Student: The target is a bacterial protein-N(pi)-phosphohistidine--D-fructose phosphotransferase, or possibly one domain of it: MYIVCVAACPTGVAHTFMAAEALEITGKSRGHEIKVETQGSMGAENEITADDLARADGVIIAADVAINNKERFDGMLKLECSVADPIKFGEAVFEAIEQEINHG

The starting design is a 70-residue minibinder: SSEEERIVARLTPQIDAVLDELVRKIGETPTVKRMKKFFSGILAAGGPEERENLELLLIFVKRFLKIVNQ

Modelled complex:
């Protein structure tokens, strides 16, 4: 599956980058194609595009704050969790969104 | 505080040990290099979140080792 993600934590830069890495590692180990946008005080990196959204099967929003441009994901299957959840509970995060994709 | 410093001192060798095991099993892959960079960055920055960041990093590297061992 193609799963796109946003990681955001403006006060904890290390949390954001660890979450992005954890999302990529865990998702790829489960056989998915993964793209992770990070949002921080310096703006966004690796931004999810309209072309990405057109083919994505689901969205994971791993954030401790409101993310920028969240409206781009309106109408998409979303899983929302804390920035730490992919780090601590990465398998459960992917199990949850996989279940929603397969049953939704 | 000195309690936070003691906790950090215990976490550091545990993270080192997991990273060493990862290097032994899969080598200095780009992922292992990034984990080492996270580690050194947290230690260099220090500050009030150092302990929490090291605790999260330990969880992360242990989870990755578990994936590698599958």
């Amino acid at each position: 599956m193609y799963i796109v993600c946003v990681a955001a934590c403006p006060t904890g830069v290390a949390h954001t980058f660890m979450a992005a890495e954890a999302l990529e590692i865990t998702g790829k180990s489960r056989g998915h194609e993964i793209k992770v946008e990070t949002q921080g005080s310096m703006g966004a990196e690796n931004e999810i595009t309209a072309d990405d959204l057109a083919r994505a099967d689901g969205v994971i929003i791993a954030a401790d704050v409101a993310i920028n441009n969240k409206e781009r994901f309106d109408g998409m299957l979303k899983l929302e969790c804390s920035v730490a959840d992919p780090i601590k509970f990465g398998e459960a995060v992917f199990e949850a969104i996989e279940q929603e994709i397969n049953h939704g | 505080s000195s309690e936070e410093e003691r906790i950090v001192a215990r976490l550091t060798p545990q993270i080192d040990a997991v990273l060493d095991e990862l290097v032994r099993k899969i080598g200095e892959t780009p992922t292992v290099k990034r984990m080492k960079k996270f580690f050194s960055g947290i230690l260099a920055a220090g500050g009030p979140e150092e302990r929490e960041n090291l605790e999260l990093l330990l969880i992360f590297v242990k989870r990755f080792l578990k994936i590698v061992n599958q």

Where do they meet?

Tutor: Binder helices 2 and 3 lie against a helical patch of the target. There, Phe17, Met18, Ala22, Ile25 and Ile87 offer nonpolar surface, alongside His15, Glu21 and Lys88. The interfaces are computer models, and every effect on binding is predicted, not measured.

Student: Would a binder with Phe38Ile and Arg63Asn bind less well than the starting design?

Tutor: No, it is predicted to bind better, so both mutations carry forward. On helix 2, Phe38 contacts target Phe17, Met18 and Glu21; Ile38 keeps Met18. On helix 3, Asn63 retains arginine's hydrogen bond to the target's Ile87 backbone, but loses those to Thr26 and the Pro86 backbone, plus the Glu91 salt bridge. Binder Ile42 now reaches target Ala14, and binder Leu56 reaches Met18. Perhaps smaller side chains let the helices settle closer, though neither mutation can be credited alone.

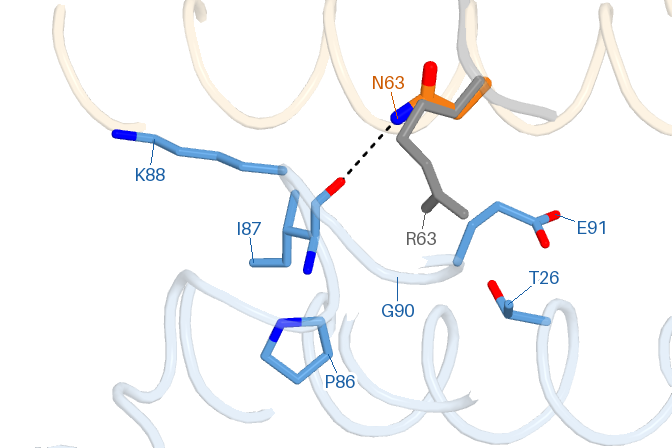
Arg63Asn near target Thr26, Ile87 and Glu91, with the old side chain gray, the new one orange and target residues blue. The close-ups each come from a single predicted structure, whose polar contacts are dashed; a bond that most other predictions lack is treated as absent in the text.

Student: Do Leu56Trp and Ile67Tyr impair binding?

Tutor: Yes, predicted binding is severely impaired. On helix 3, Leu56 nestles among target His15, Met18, Ile87 and Lys88, while Ile67 grazes Ile25 and Ser29. The mutant cannot be placed reliably, so crowding by the larger rings is only a guess.

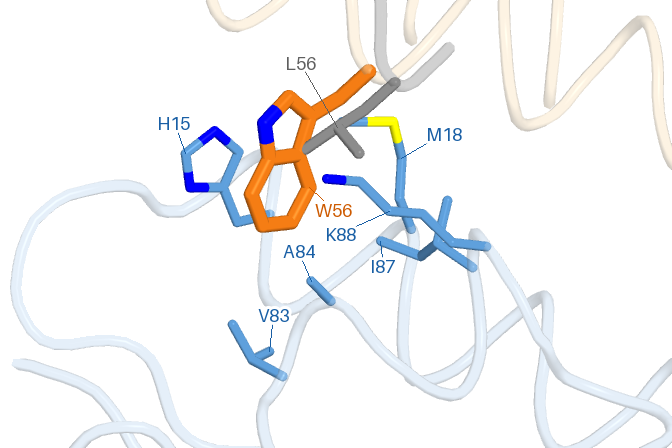
Leu56Trp among target His15, Met18, Ile87 and Lys88.

Student: Should Arg34Val with Leu56Ala be avoided?

Tutor: Yes, predicted binding drops. Arg34 on helix 2 forms a salt bridge with target Glu21, which valine only brushes. Ala56 keeps target Met18 but loses His15, Ile87 and Lys88. Either the lost charge pairing or the thinner packing could be responsible.

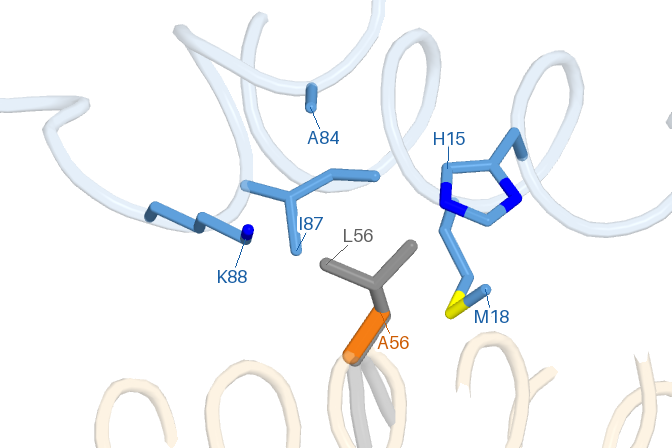
Leu56Ala with target His15, Met18, Ile87 and Lys88.

Student: Is the Leu56Val, Phe60Tyr mutant a downgrade from the best design so far?

Tutor: Yes, a large predicted downgrade. Phe60 on helix 3 covers target Met18, Glu21, Ala22, Ile25 and Ile87. Tyrosine may push a hydroxyl into that mostly nonpolar patch, and valine may lack leucine's reach, but there is no dependable structure to check.

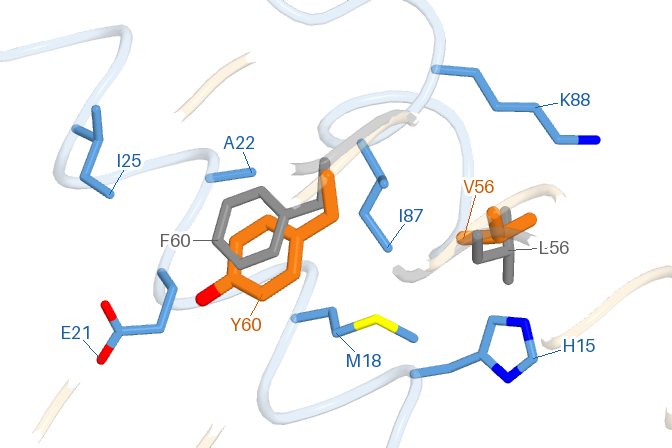
Phe60Tyr and Leu56Val near target Met18, Ala22, Ile25 and Ile87.

Student: Suppose Leu56Gln and Ile67Val are introduced. What happens to binding?

Tutor: It is expected to weaken sharply, with no clear binding arrangement. Glutamine puts a polar amide where leucine meets target Met18 and Ile87, plausibly a costly group to bury. Shortening binder residue 67, near target Ile25, may also contribute.

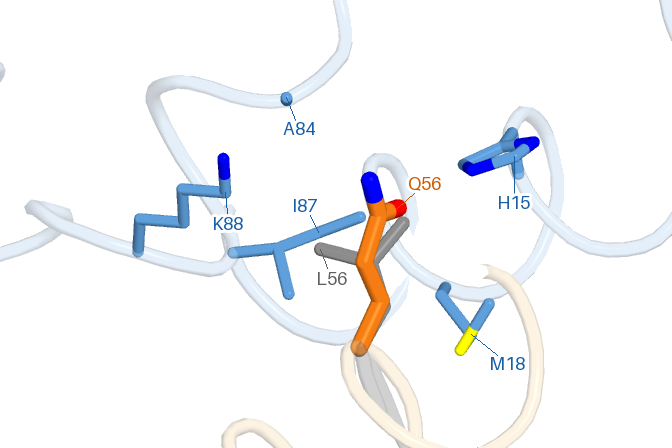
Leu56Gln beside target His15, Met18, Ile87 and Lys88.

Student: Do Thr31His and Glu52Leu sacrifice binding strength?

Tutor: No, predicted strength improves, making this the best design so far. On helix 2, His31 keeps threonine's contact with target Ile25 and adds packing and a hydrogen bond with Glu21. On helix 3, Glu52 skims target His15, while Leu52 has no lasting contact. Histidine offers the more visible explanation, but the mutations come together.

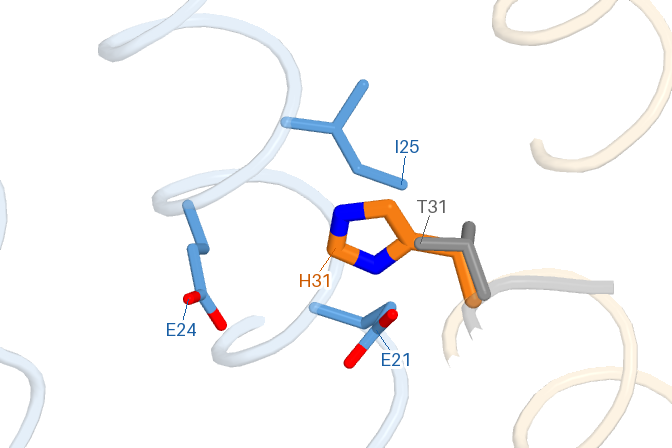
Thr31His near target Glu21, Glu24 and Ile25.

Student: Would the His31Ser mutant bind less well than that design?

Tutor: Yes, it is predicted to bind less well. Serine loses the hydrogen bond to target Glu21 and hardly reaches Glu21 or Ile25. Although polar, it is probably too small to fill this spot.

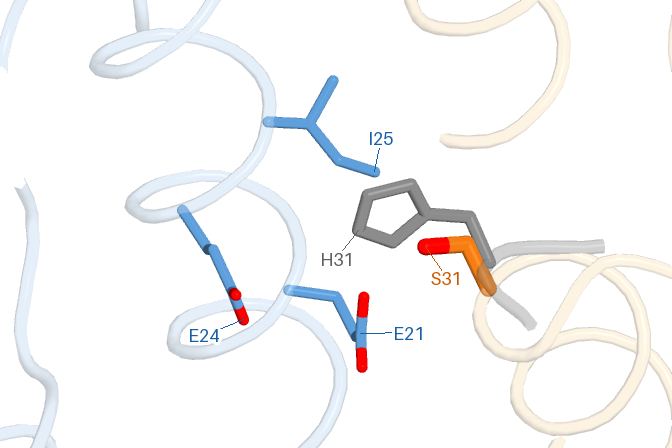
His31Ser with target Glu21, Glu24 and Ile25.

Student: Does Phe60Leu impair binding?

Tutor: No, it greatly improves predicted binding and is kept. Leu60 retains target Met18, Glu21 and Ala22 while giving up Ile25. Elsewhere, binder Arg34 gains a salt bridge to target Glu24, and binder Ile59 and Ile67 gain packing against Ile87 and Ser29 respectively, although Leu56 loses target His15. A smaller, still nonpolar side chain seems to let both helices seat better.

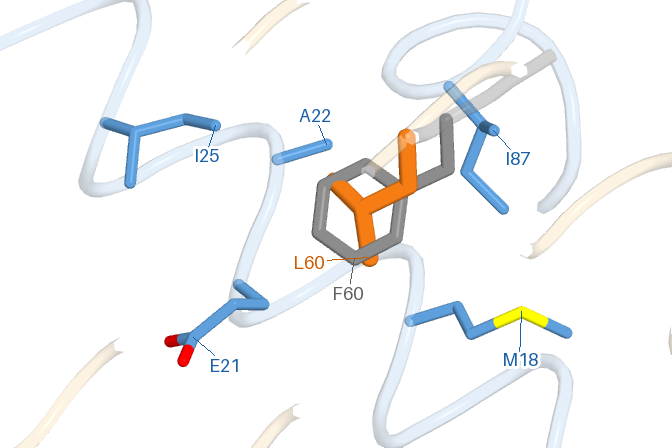
Phe60Leu among target Met18, Glu21, Ala22, Ile25 and Ile87.

Student: Should Arg34Glu with Leu56Phe be avoided?

Tutor: Yes, computed binding drops steeply, and the binder sits differently. Glu34 loses arginine's salt bridges to target Glu21 and Glu24 and merely grazes Val13. Phe56 has no stable contact, whereas leucine meets target Met18, Ile87 and Lys88. Charge repulsion, added bulk or both could drive the shift.

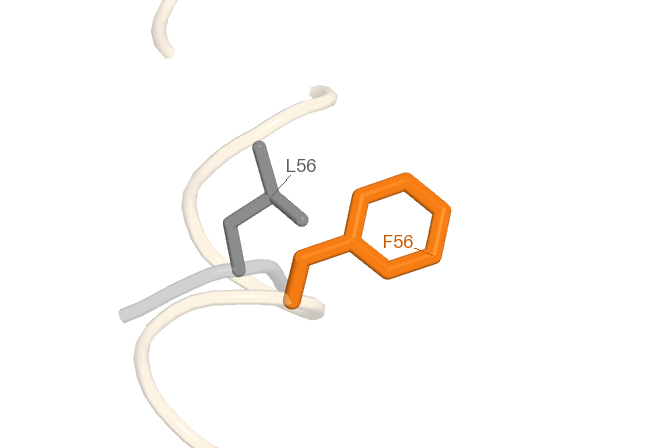
Leu56Phe, with the old binder laid onto the new pose and no target residue close enough to draw.

Student: Should Asn53Lys be considered a downgrade?

Tutor: No, it is predicted to be a lateral move, and Asn53 stays. This helix 3 residue trades a hydrogen bond with target His15 for packing against it, apparently an even exchange.

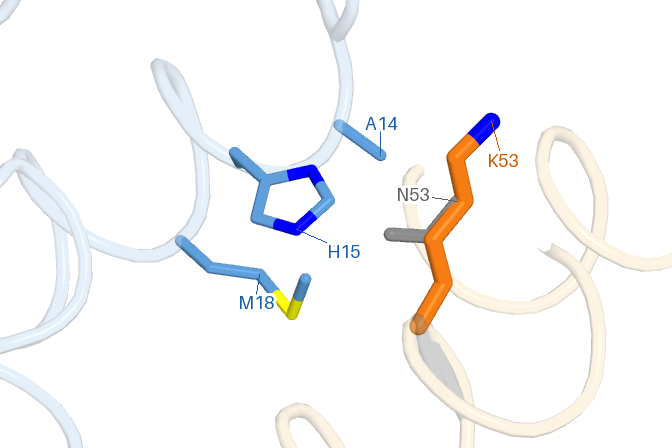
Asn53Lys near target Ala14, His15 and Met18.

Student: Suppose Pro30Asp and His31Thr are introduced. What happens?

Tutor: Little change in binding is predicted, and neither is kept. Binder residue 30, on helix 2, makes no persistent contact either way. Thr31 loses histidine's hydrogen bond to target Glu21 and its close contact with Glu24 and Ile25, while binder Ile42 gains target Met18. That gain may compensate; in any case, histidine does not appear indispensable.

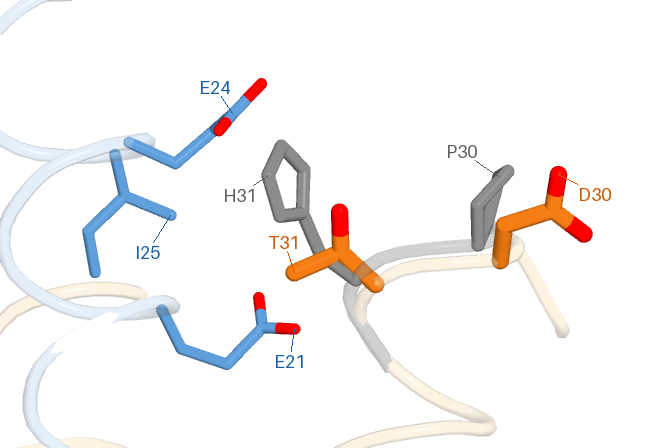
His31Thr and Pro30Asp with target Glu21, Glu24 and Ile25.

Student: Do Met35Arg and Ile67Leu sacrifice binding strength?

Tutor: Yes, a great deal of predicted strength is lost. Met35 on helix 2 rests against target Glu21, and binder Ile67 against Ile25 and Ser29. Arginine beside a glutamate sounds attractive, yet the mutant has no trustworthy placement, so its contacts cannot explain the loss.

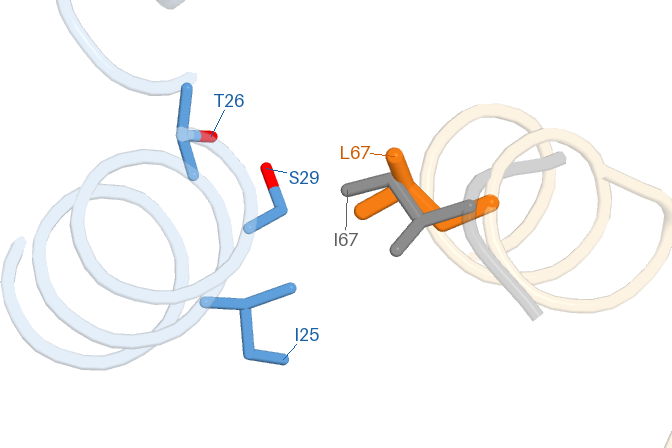
Ile67Leu near target Ile25, Thr26 and Ser29.

Student: Would Met35Arg with Ile67Val bind less well than the best design so far?

Tutor: Yes, far less well in the prediction, again without a reliable arrangement. The shared arginine is a suspect, since its charge may disrupt packing that methionine supports. However, both mutants also alter the side chain facing target Ile25 and Ser29, so its effect is not isolated.

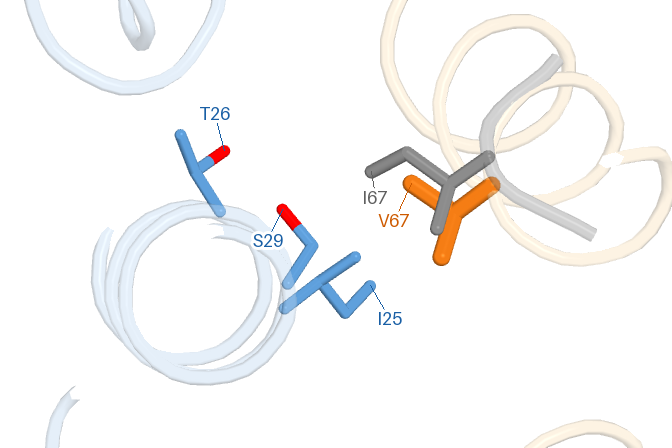
Ile67Val beside target Ile25, Thr26 and Ser29.

Student: Do Asp16Glu and Arg24Glu in the binder impair binding?

Tutor: No, predicted binding is left intact, though neither carries forward. Both positions lie on helix 1, without sustained target contact before or after, which probably explains why even a charge reversal matters little.

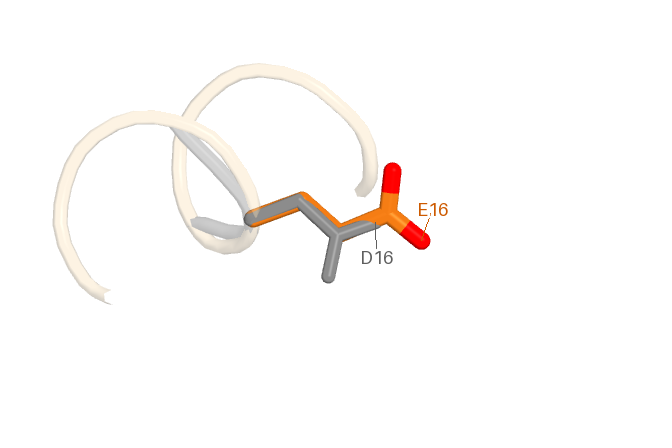
Asp16Glu, with no target residue close enough to draw.

Student: Should Met35Phe with Asn63Val be avoided?

Tutor: Yes, modelled binding drops. Phe35 still lies against target Glu21, but valine's side chain cannot make asparagine's hydrogen bond to the target's Ile87 backbone, and only skims Ile25, Thr26 and Ile87. Binder Arg34 also loses its salt bridge to target Glu24. These polar losses may account for the decline.

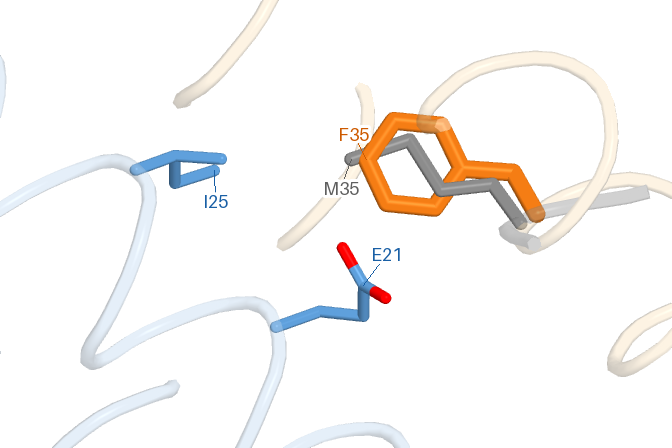
Met35Phe near target Glu21 and Ile25.

Student: Is the Leu52Lys, Leu57Glu mutant a downgrade?

Tutor: Yes, a large one by prediction. Binder Leu52 only brushes target His15, whereas Leu57, also on helix 3, leans on target Met18. A carboxylate against methionine seems the likelier problem, but the mutations are paired and the mutant's placement is uncertain.

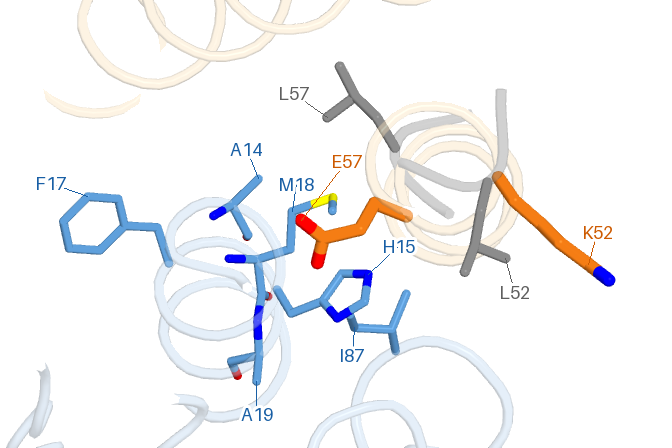
Leu57Glu and Leu52Lys, laid onto the earlier design's pose, near target His15, Phe17 and Met18.

Student: Which design ranks best overall?

Tutor: The one carrying Thr31His, Phe38Ile, Glu52Leu, Phe60Leu and Arg63Asn. Its interface is confidently modelled, and it is predicted to bind far better than the start. Its sequence is: SSEEERIVARLTPQIDAVLDELVRKIGETPHVKRMKKIFSGILAAGGPEERLNLELLLILVKNFLKIVNQ

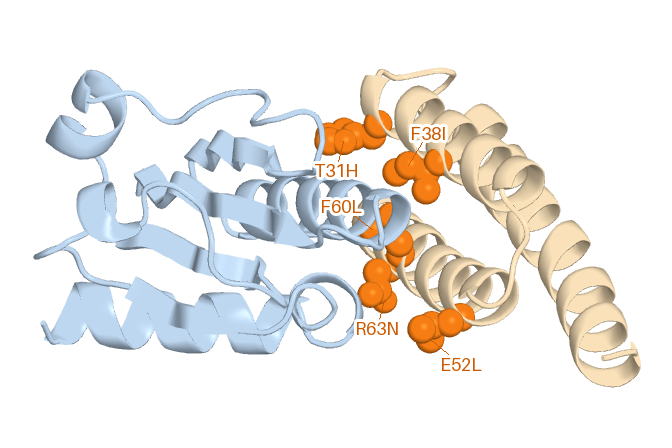
The whole final complex, with the target pale blue, the binder pale orange and side chains that differ from the start as orange spheres.

Student: What does this target want from a binder?

Tutor: The predictions favor medium-sized aliphatic side chains around target Met18, supplied by binder Ile38, Leu56, Leu57 and Leu60. Leucine over phenylalanine at 60 is the clearest single preference. Binder Ile42 extends this nonpolar surface to target Ala14, Ile59 to target Ile87 and Lys88, and Phe64 and Ile67 to target Ile25.

Around that core, they favor matched polar partners: binder Arg34 for target Glu21 and Glu24, and binder Asn63 for the target's Ile87 backbone. At binder position 31, histidine beats serine, while threonine is tolerated alongside Asp30. Position 53 accepts asparagine or lysine against target His15.

They disfavor mutants that replace Leu56, remove the positive charge at 34, put a charge at 35 or 57, or alter Ile67. Those warnings all come from paired mutations, so each is less certain for a single position.